# Side-chain replacements in a minibinder against a PPOX class oxidoreductase

The target was the TIGR03618 family F420-dependent PPOX class oxidoreductase from a Chloroflexota bacterium.

Target sequence: MTDTRSAASALSSTVRAFLAEPRFATIATVGEDGSPHQAVVWYLLDDEGIVINSAVGRRWPADLVRDGRISVTVPDGTDGYRWVGLDGHVTVLTDQPTAQADIAAMARRYHTDRPDHAEAEIRRFQTQVRISFRVRVNAIHDHLD

Starting binder sequence: SKDGEREYFRIVAEVLYNKYKDDGSISDEKAEKIIEEAAKILDMSEDEGEEFVDVLLDIIKNN

Co-folded model of the target and the binder:
């Protein structure tokens, strides 16, 4: 049975197990004129939910600073009927040690079989200004069975 | 909007300020480096660059 939870901030154990895999998320942000914008991103899962991260200069982090509303879709990747949607609002996290640690953790998570590649990417990220965003979930769209 | 853009500039300026400050202060050379780096990252117009400088100067004055 598929549930939509309004105002819920806690992720179920089933949803957490799904998100624990390094899947690709699609986020939707609100442009300055109200237009929808989308990006495909890495994420981390922690006890408070999902964290995403960007270099400064891309459109979607500017959108999120201006208007913190966000929608996140995480598909299974193989079974098109399986996916999780998260609606919410972001908290902006600008502490550079934290943002750099987040993107480093993401690089290692998404390149588990290529640690030398992950470390090279982390060194490149260290030349960038990074911003982390914590997704404060207020609705969960569970399509996992 | 100009309010949302100024807030984004403040976030970027604070991050760059903290990256380049020494002992809670910043030299004129490093302040110019921040402005130059921000202009490249954000692809700012001349008017946007002036706004960024105002924001950076406010950060410097309040630290």

All structures and binding effects described here were computed, and none was tested by experiment.

## Mutant 1: F9Y, K30Q and E37D

Combining F9Y in binder helix 1 with K30Q and E37D in helix 2 left predicted binding about the same. The replacements added a hydroxyl, removed a positive charge and shortened an acidic side chain. Neither the mutant nor the starting design could be placed reliably on the target, and the start remained the reference.

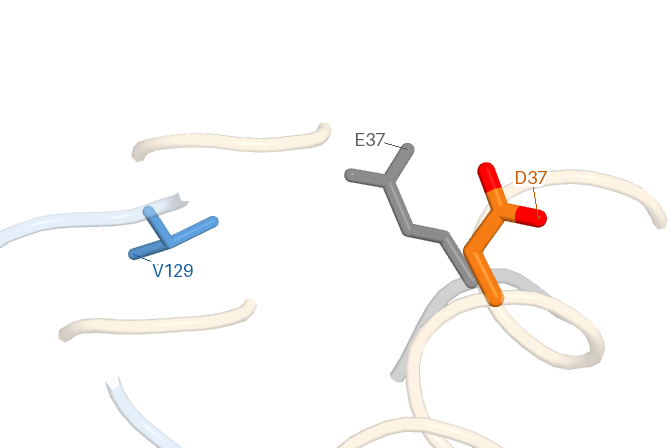
Binder replacement E37D near target V129, with the old side chain gray, the new one orange and the target residue blue. The close-ups each come from a single predicted structure, whose polar contacts are dashed; the discussion ignores those that don't recur across predictions.

## Mutant 2: V12A, V15T and K19L

Together, V12A, V15T and K19L were predicted to diminish binding and were dropped. Helix 1 lost nonpolar bulk at position 12, gained a hydroxyl at 15 and lost its charge at 19. With the binding geometry still uncertain, no contact explained the decline.

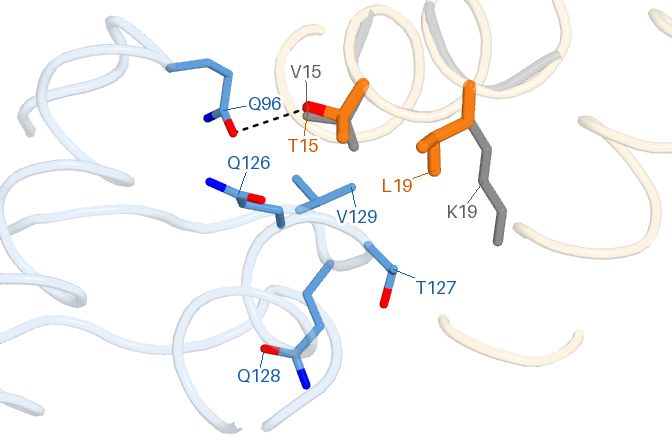
V15T and K19L with target Q96, Q126, T127, Q128 and V129, the old binder overlaid on the new pose.

## Mutant 3: L16Q, I41V and L42Y

Predicted binding also diminished with L16Q, I41V and L42Y, so the reference stood. A helix 1 leucine became polar, while helix 2 received a smaller branched residue beside a new aromatic ring. There was no dependable interface to interpret.

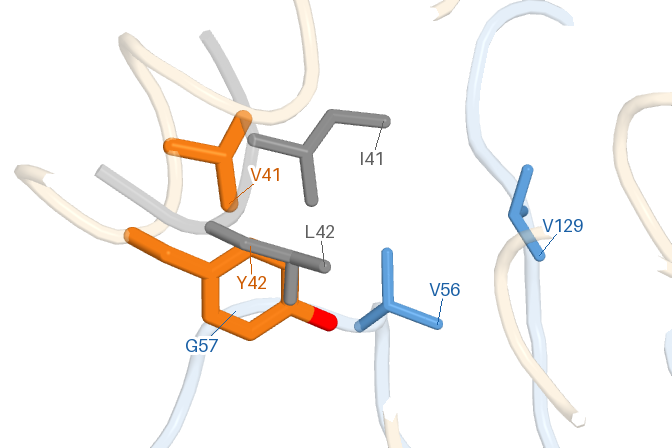
I41V and L42Y shown with target V56, G57 and V129.

## Mutant 4: Y8Q

On its own, Y8Q in helix 1 was predicted to diminish binding and was discarded. Glutamine can still form hydrogen bonds but lacks tyrosine's broad aromatic face. The ring may therefore have mattered, although neither model located the binder reliably.

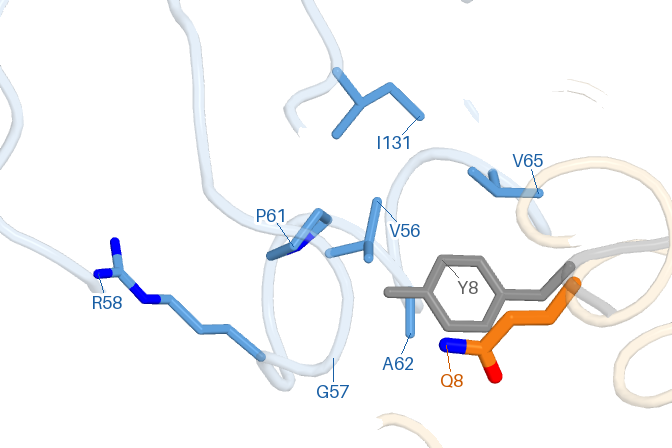
Y8Q among target V56, G57, R58, P61, A62, V65 and I131.

## Mutant 5: Y8I and V15S

Pairing Y8I with V15S diminished computed binding, leaving the reference unchanged. Perhaps an aliphatic side chain could not stand in for the tyrosine either. However, the polar serine could equally have been responsible, and the contacts remained unresolved.

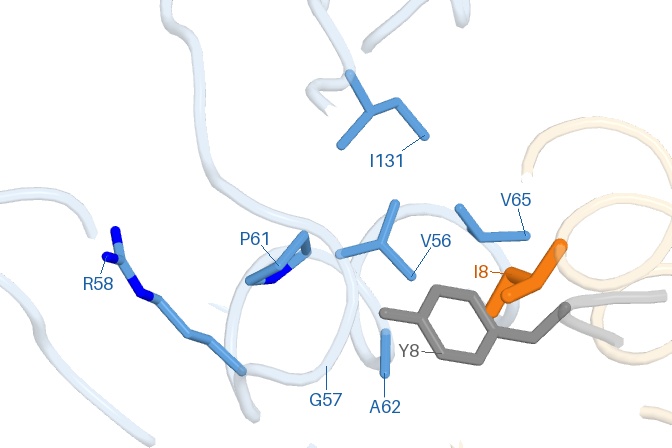
Y8I with target V56, G57, R58, P61, A62, V65 and I131.

## Mutant 6: V15T and A31I

V15T in helix 1 and A31I in helix 2 made little difference to predicted binding and were not kept. Threonine roughly preserved valine's shape, whereas isoleucine added nonpolar bulk. The binder still had no well-defined position on the target.

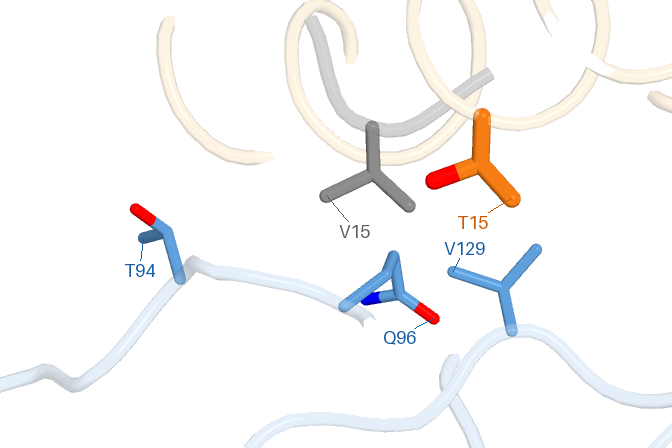
V15T near target T94, Q96 and V129.

## Mutant 7: L16V

The single replacement L16V was predicted to diminish binding and was set aside. Valine is shorter than leucine and less favorable in a helix, so helix 1 may have lost reach or stability. The uncertain models could not distinguish these possibilities.

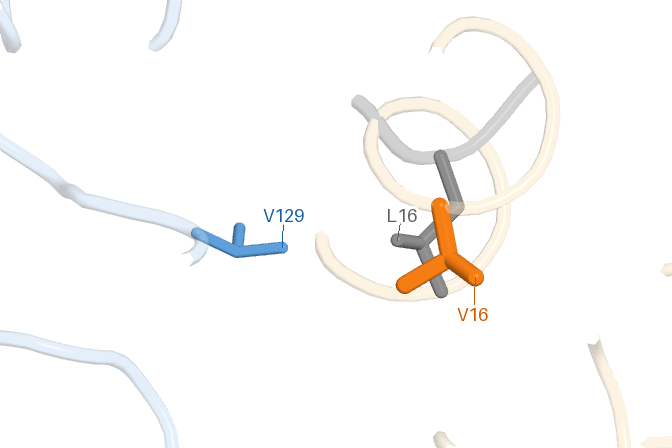
L16V beside target V129.

## Mutant 8: E7I, Y8R and I41V

With E7I, Y8R and I41V, predicted binding diminished, and the start stayed the reference. Helix 1 lost an acid and traded its tyrosine for a cation, while helix 2 lost a little bulk. No trustworthy contacts emerged, but every mutant lacking binder Y8 had fared worse.

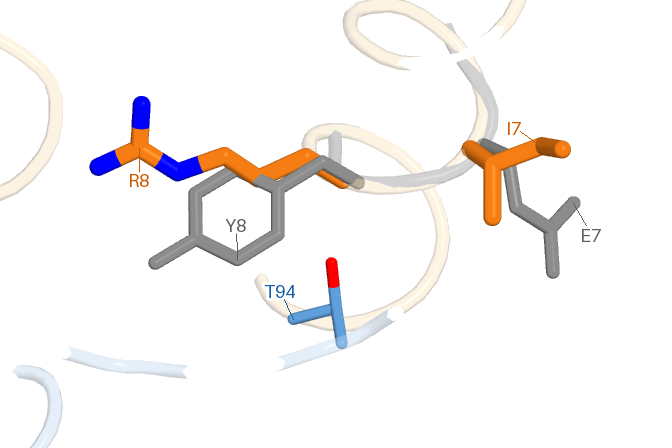
Y8R and E7I with target T94, the old binder superimposed on the new pose.

## Mutant 9: K19R

K19R in helix 1 was predicted to boost binding and became the reference. The previously ill-defined complex now had a credible arrangement, in which binder R19 hydrogen-bonded to the backbone of target Q128. Because the charge was unchanged, the benefit probably came from arginine's longer reach and its flat guanidinium group, which is well suited to donating hydrogen bonds to backbone carbonyls.

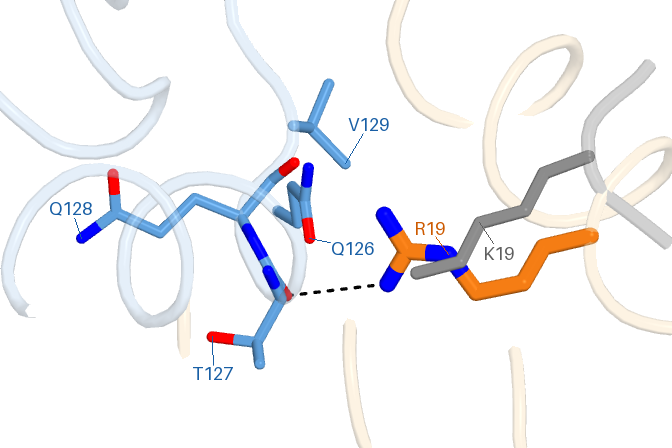
K19R alongside target Q126, T127, Q128 and V129.

## Mutant 10: R19Y

R19Y was predicted to diminish binding sharply, so arginine stayed. The model lost its defined placement, including the bond to the target Q128 backbone. Tyrosine can donate a hydrogen bond, but its rigid, neutral side chain presumably could not reproduce arginine's geometry.

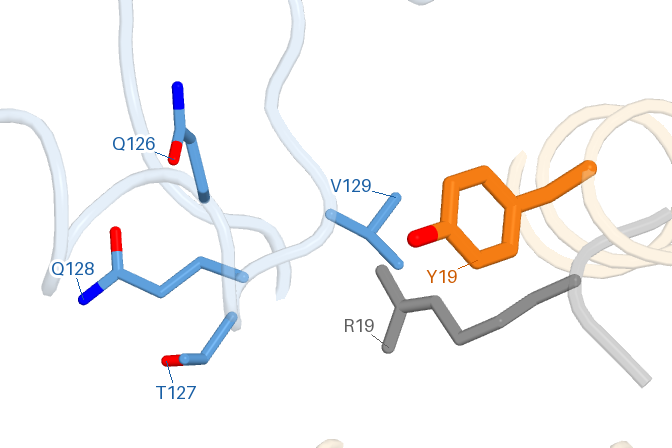
R19Y with target Q126, T127, Q128 and V129.

## Mutant 11: R19E

Reversing the charge with R19E diminished predicted binding, and the mutant was dropped. The binder's placement again became uncertain. A glutamate carboxylate cannot donate a hydrogen bond to the target backbone, which fitted the idea that this position needed a long, flexible donor.

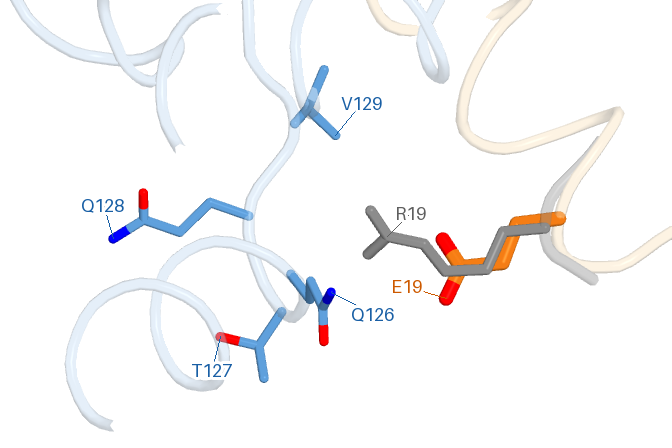
R19E near target Q126, T127, Q128 and V129.

## Mutant 12: E5K and V15A

The helix 1 pair E5K and V15A was predicted to boost binding, and both were carried forward. Binder E5 had made no consistent contact, whereas K5 just grazed target E32. Binder A15 rested against target Q96 and V129, as valine had.

Alanine may have fitted more easily there while favoring the helix, and lysine may have offered weak attraction to target E32. Neither replacement was tested alone.

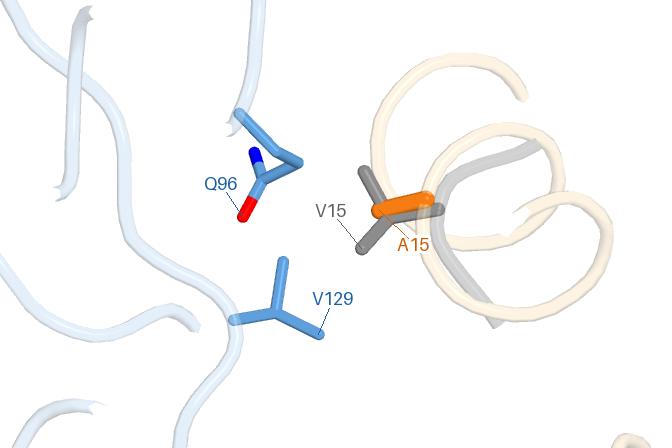
V15A next to target Q96 and V129.

## Mutant 13: K5D, I41Q and E51F

Predicted binding received a boost from K5D, I41Q and E51F, making this mutant the reference. In helix 2, binder I41 had leaned on target V56. Q41 instead hydrogen-bonded to the backbone of target T127 and V129 and lay against Q128. An amide can both donate and accept hydrogen bonds, which plausibly suited this accessible stretch of backbone.

Binder D5 formed a salt bridge with target R66, although it also sat near the negative charge of target E32. Position 51 in helix 3 made no persistent contact before or after. Elsewhere, binder Y8 gained contact with target P61, and binder L42 with target V56. The gain could not be assigned to any one replacement.

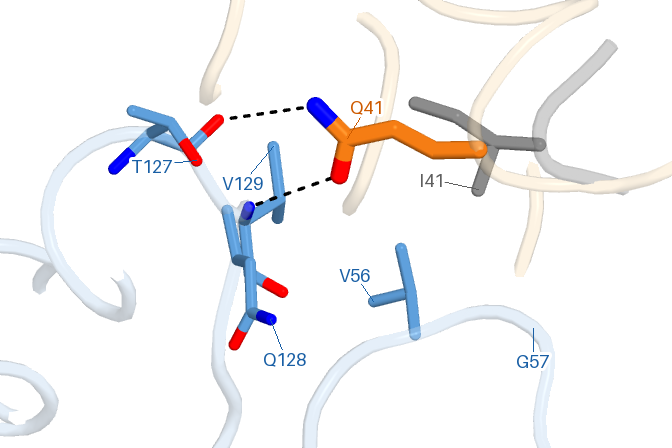
I41Q with target V56, G57, T127, Q128 and V129.

## Mutant 14: V12F

V12F in helix 1 greatly diminished predicted binding and was discarded. Binder V12 had nestled against target V56, but with phenylalanine the complex could no longer be modeled reliably. The ring was probably too large for a space that accommodated valine.

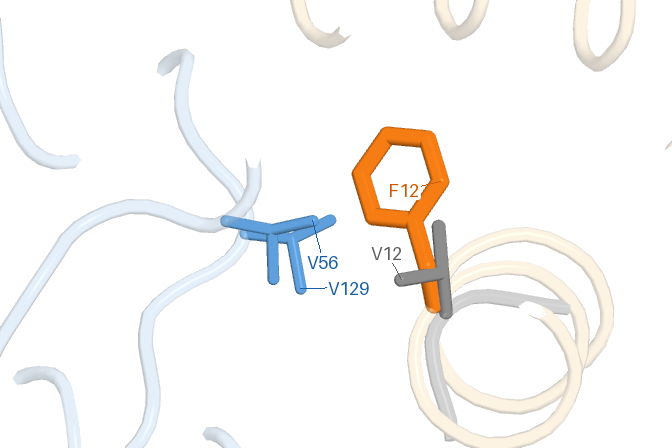
V12F near target V56 and V129.

## Mutant 15: L42M

L42M in helix 2 was predicted to boost binding and joined the reference. Both side chains touched target V56, so the contacts alone did not explain the gain. Unbranched, flexible methionine may have settled more comfortably against that nonpolar surface.

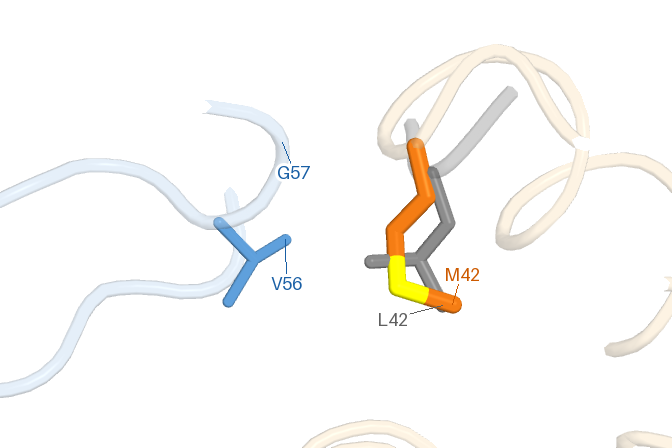
L42M beside target V56 and G57.

## Mutant 16: D54E

Predicted binding was essentially unchanged by D54E, which was not retained. This helix 3 replacement preserved the charge and added a methylene group, and neither residue engaged the target consistently.

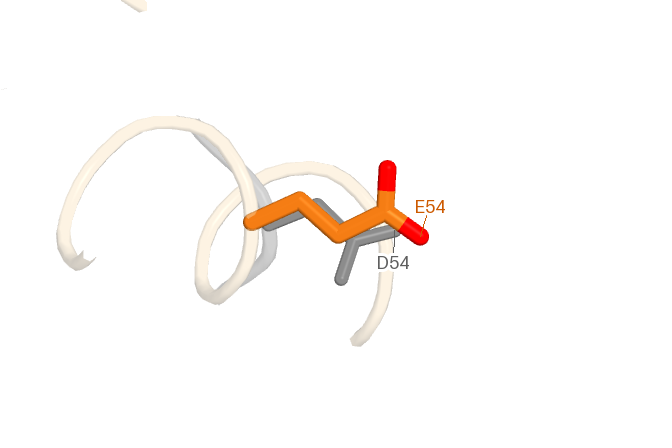
D54E on the binder, with no target residue close enough to draw.

## Mutant 17: G4A and I60V

G4A and I60V together were predicted to boost binding, and both were kept. Binder G4 had only brushed target V65 and R66, whereas A4 sat against target E32. Alanine supplied a methyl group and may also have steadied the start of helix 1. Position 60 in helix 3 had no lasting target contact in either form, though an indirect contribution remained possible.

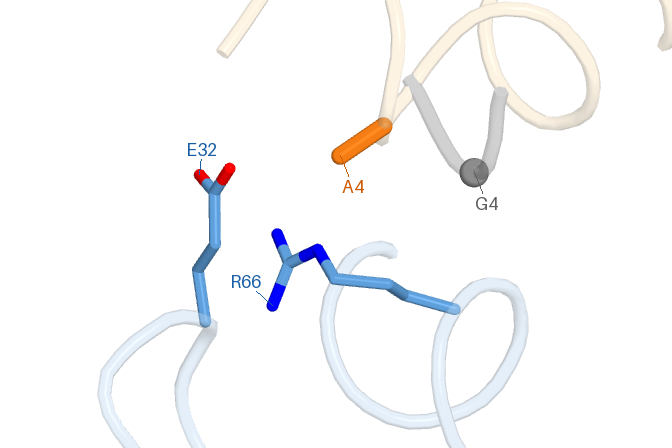
G4A with target E32 and R66.

## Mutant 18: A15V, Q41I and M42L

Restoring starting residues through A15V, Q41I and M42L was predicted to diminish binding severely, so the reference held. In the reference, binder A15 had met target Q96 and V129, binder Q41 had bonded to the target backbone, and binder M42 had touched target V56. The mutant had no dependable placement. Isoleucine's inability to make those side-chain hydrogen bonds was a plausible cause, but the reversions were not separated.

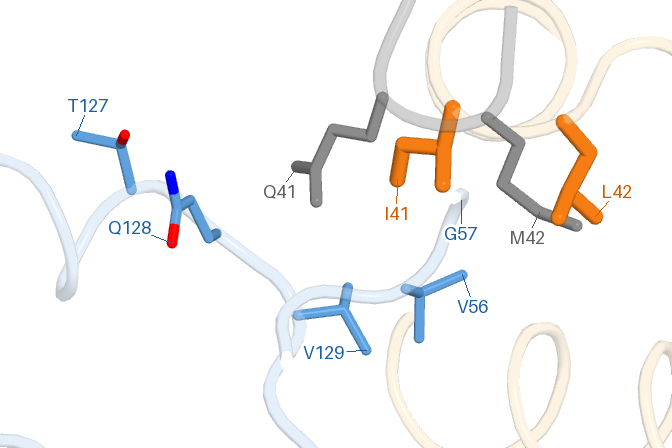
Q41I and M42L among target V56, G57, T127, Q128 and V129.

## Mutant 19: F9Y and M44L

F9Y in helix 1 and M44L in a binder loop were predicted to boost binding and were adopted. Neither position held a steady contact with the target before or after, and binder M42 lost its contact with target V56. The contacts did not explain the gain, which might have reflected an adjustment within the binder.

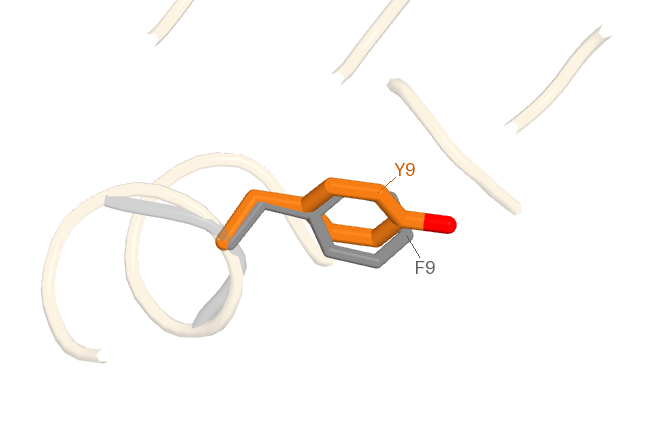
F9Y on the binder, with no target residue near enough to show.

## The final design

Mutant 19 was the best overall, with a confidently modeled interface and far better predicted binding than the start. Its net replacements were G4A, E5D, F9Y, V15A, K19R, I41Q, L42M, M44L, E51F and I60V.

Final binder sequence: SKDADREYYRIVAEALYNRYKDDGSISDEKAEKIIEEAAKQMDLSEDEGEFFVDVLLDIVKNN

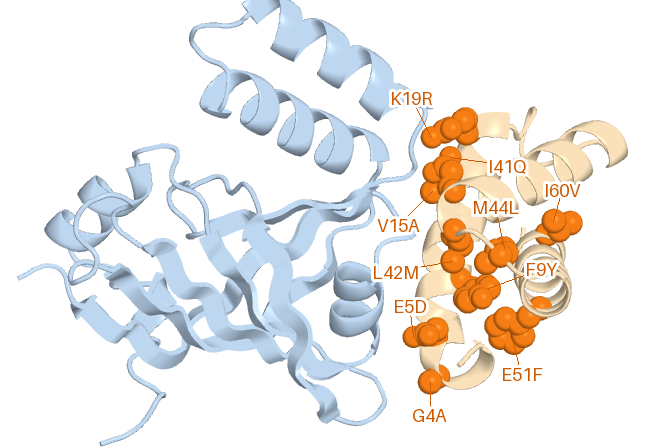
The final complex, with the target pale blue, the binder pale orange and side chains that differ from the start as orange spheres.

## What the predictions favored for this target

The predictions favored a largely nonpolar face on binder helix 1. Binder Y8 lay against target V56, P61, A62, V65 and I131 and hydrogen-bonded to the G57 backbone, a role suited to an aromatic ring bearing a hydroxyl. Binder I11 covered target V65, T94 and I131, with binder E7 also touching V65. Further along, compact binder V12 met target V56, small binder A15 met target Q96 and V129, and binder L16 reached target V129.

Polar contacts flanked that face. Binder R19 supplied a long donor to the target backbone, ending at T127 rather than its earlier partner Q128, while the amide of binder Q41 bonded to the backbone of target T127 and V129. At the other end, binder S1 hydrogen-bonded to target E32, small binder A4 rested on the same residue, and acidic binder D5 paired with target R66. Methionine was preferred over leucine at binder position 42, although its direct contact did not persist.

The predictions argued against replacing binder Y8, putting a bulky ring at position 12, shortening L16 to valine, or exchanging R19 for lysine, tyrosine or glutamate. They favored keeping the tyrosine amid modestly sized nonpolar side chains, with arginine at 19 and glutamine at 41 reaching the target's backbone.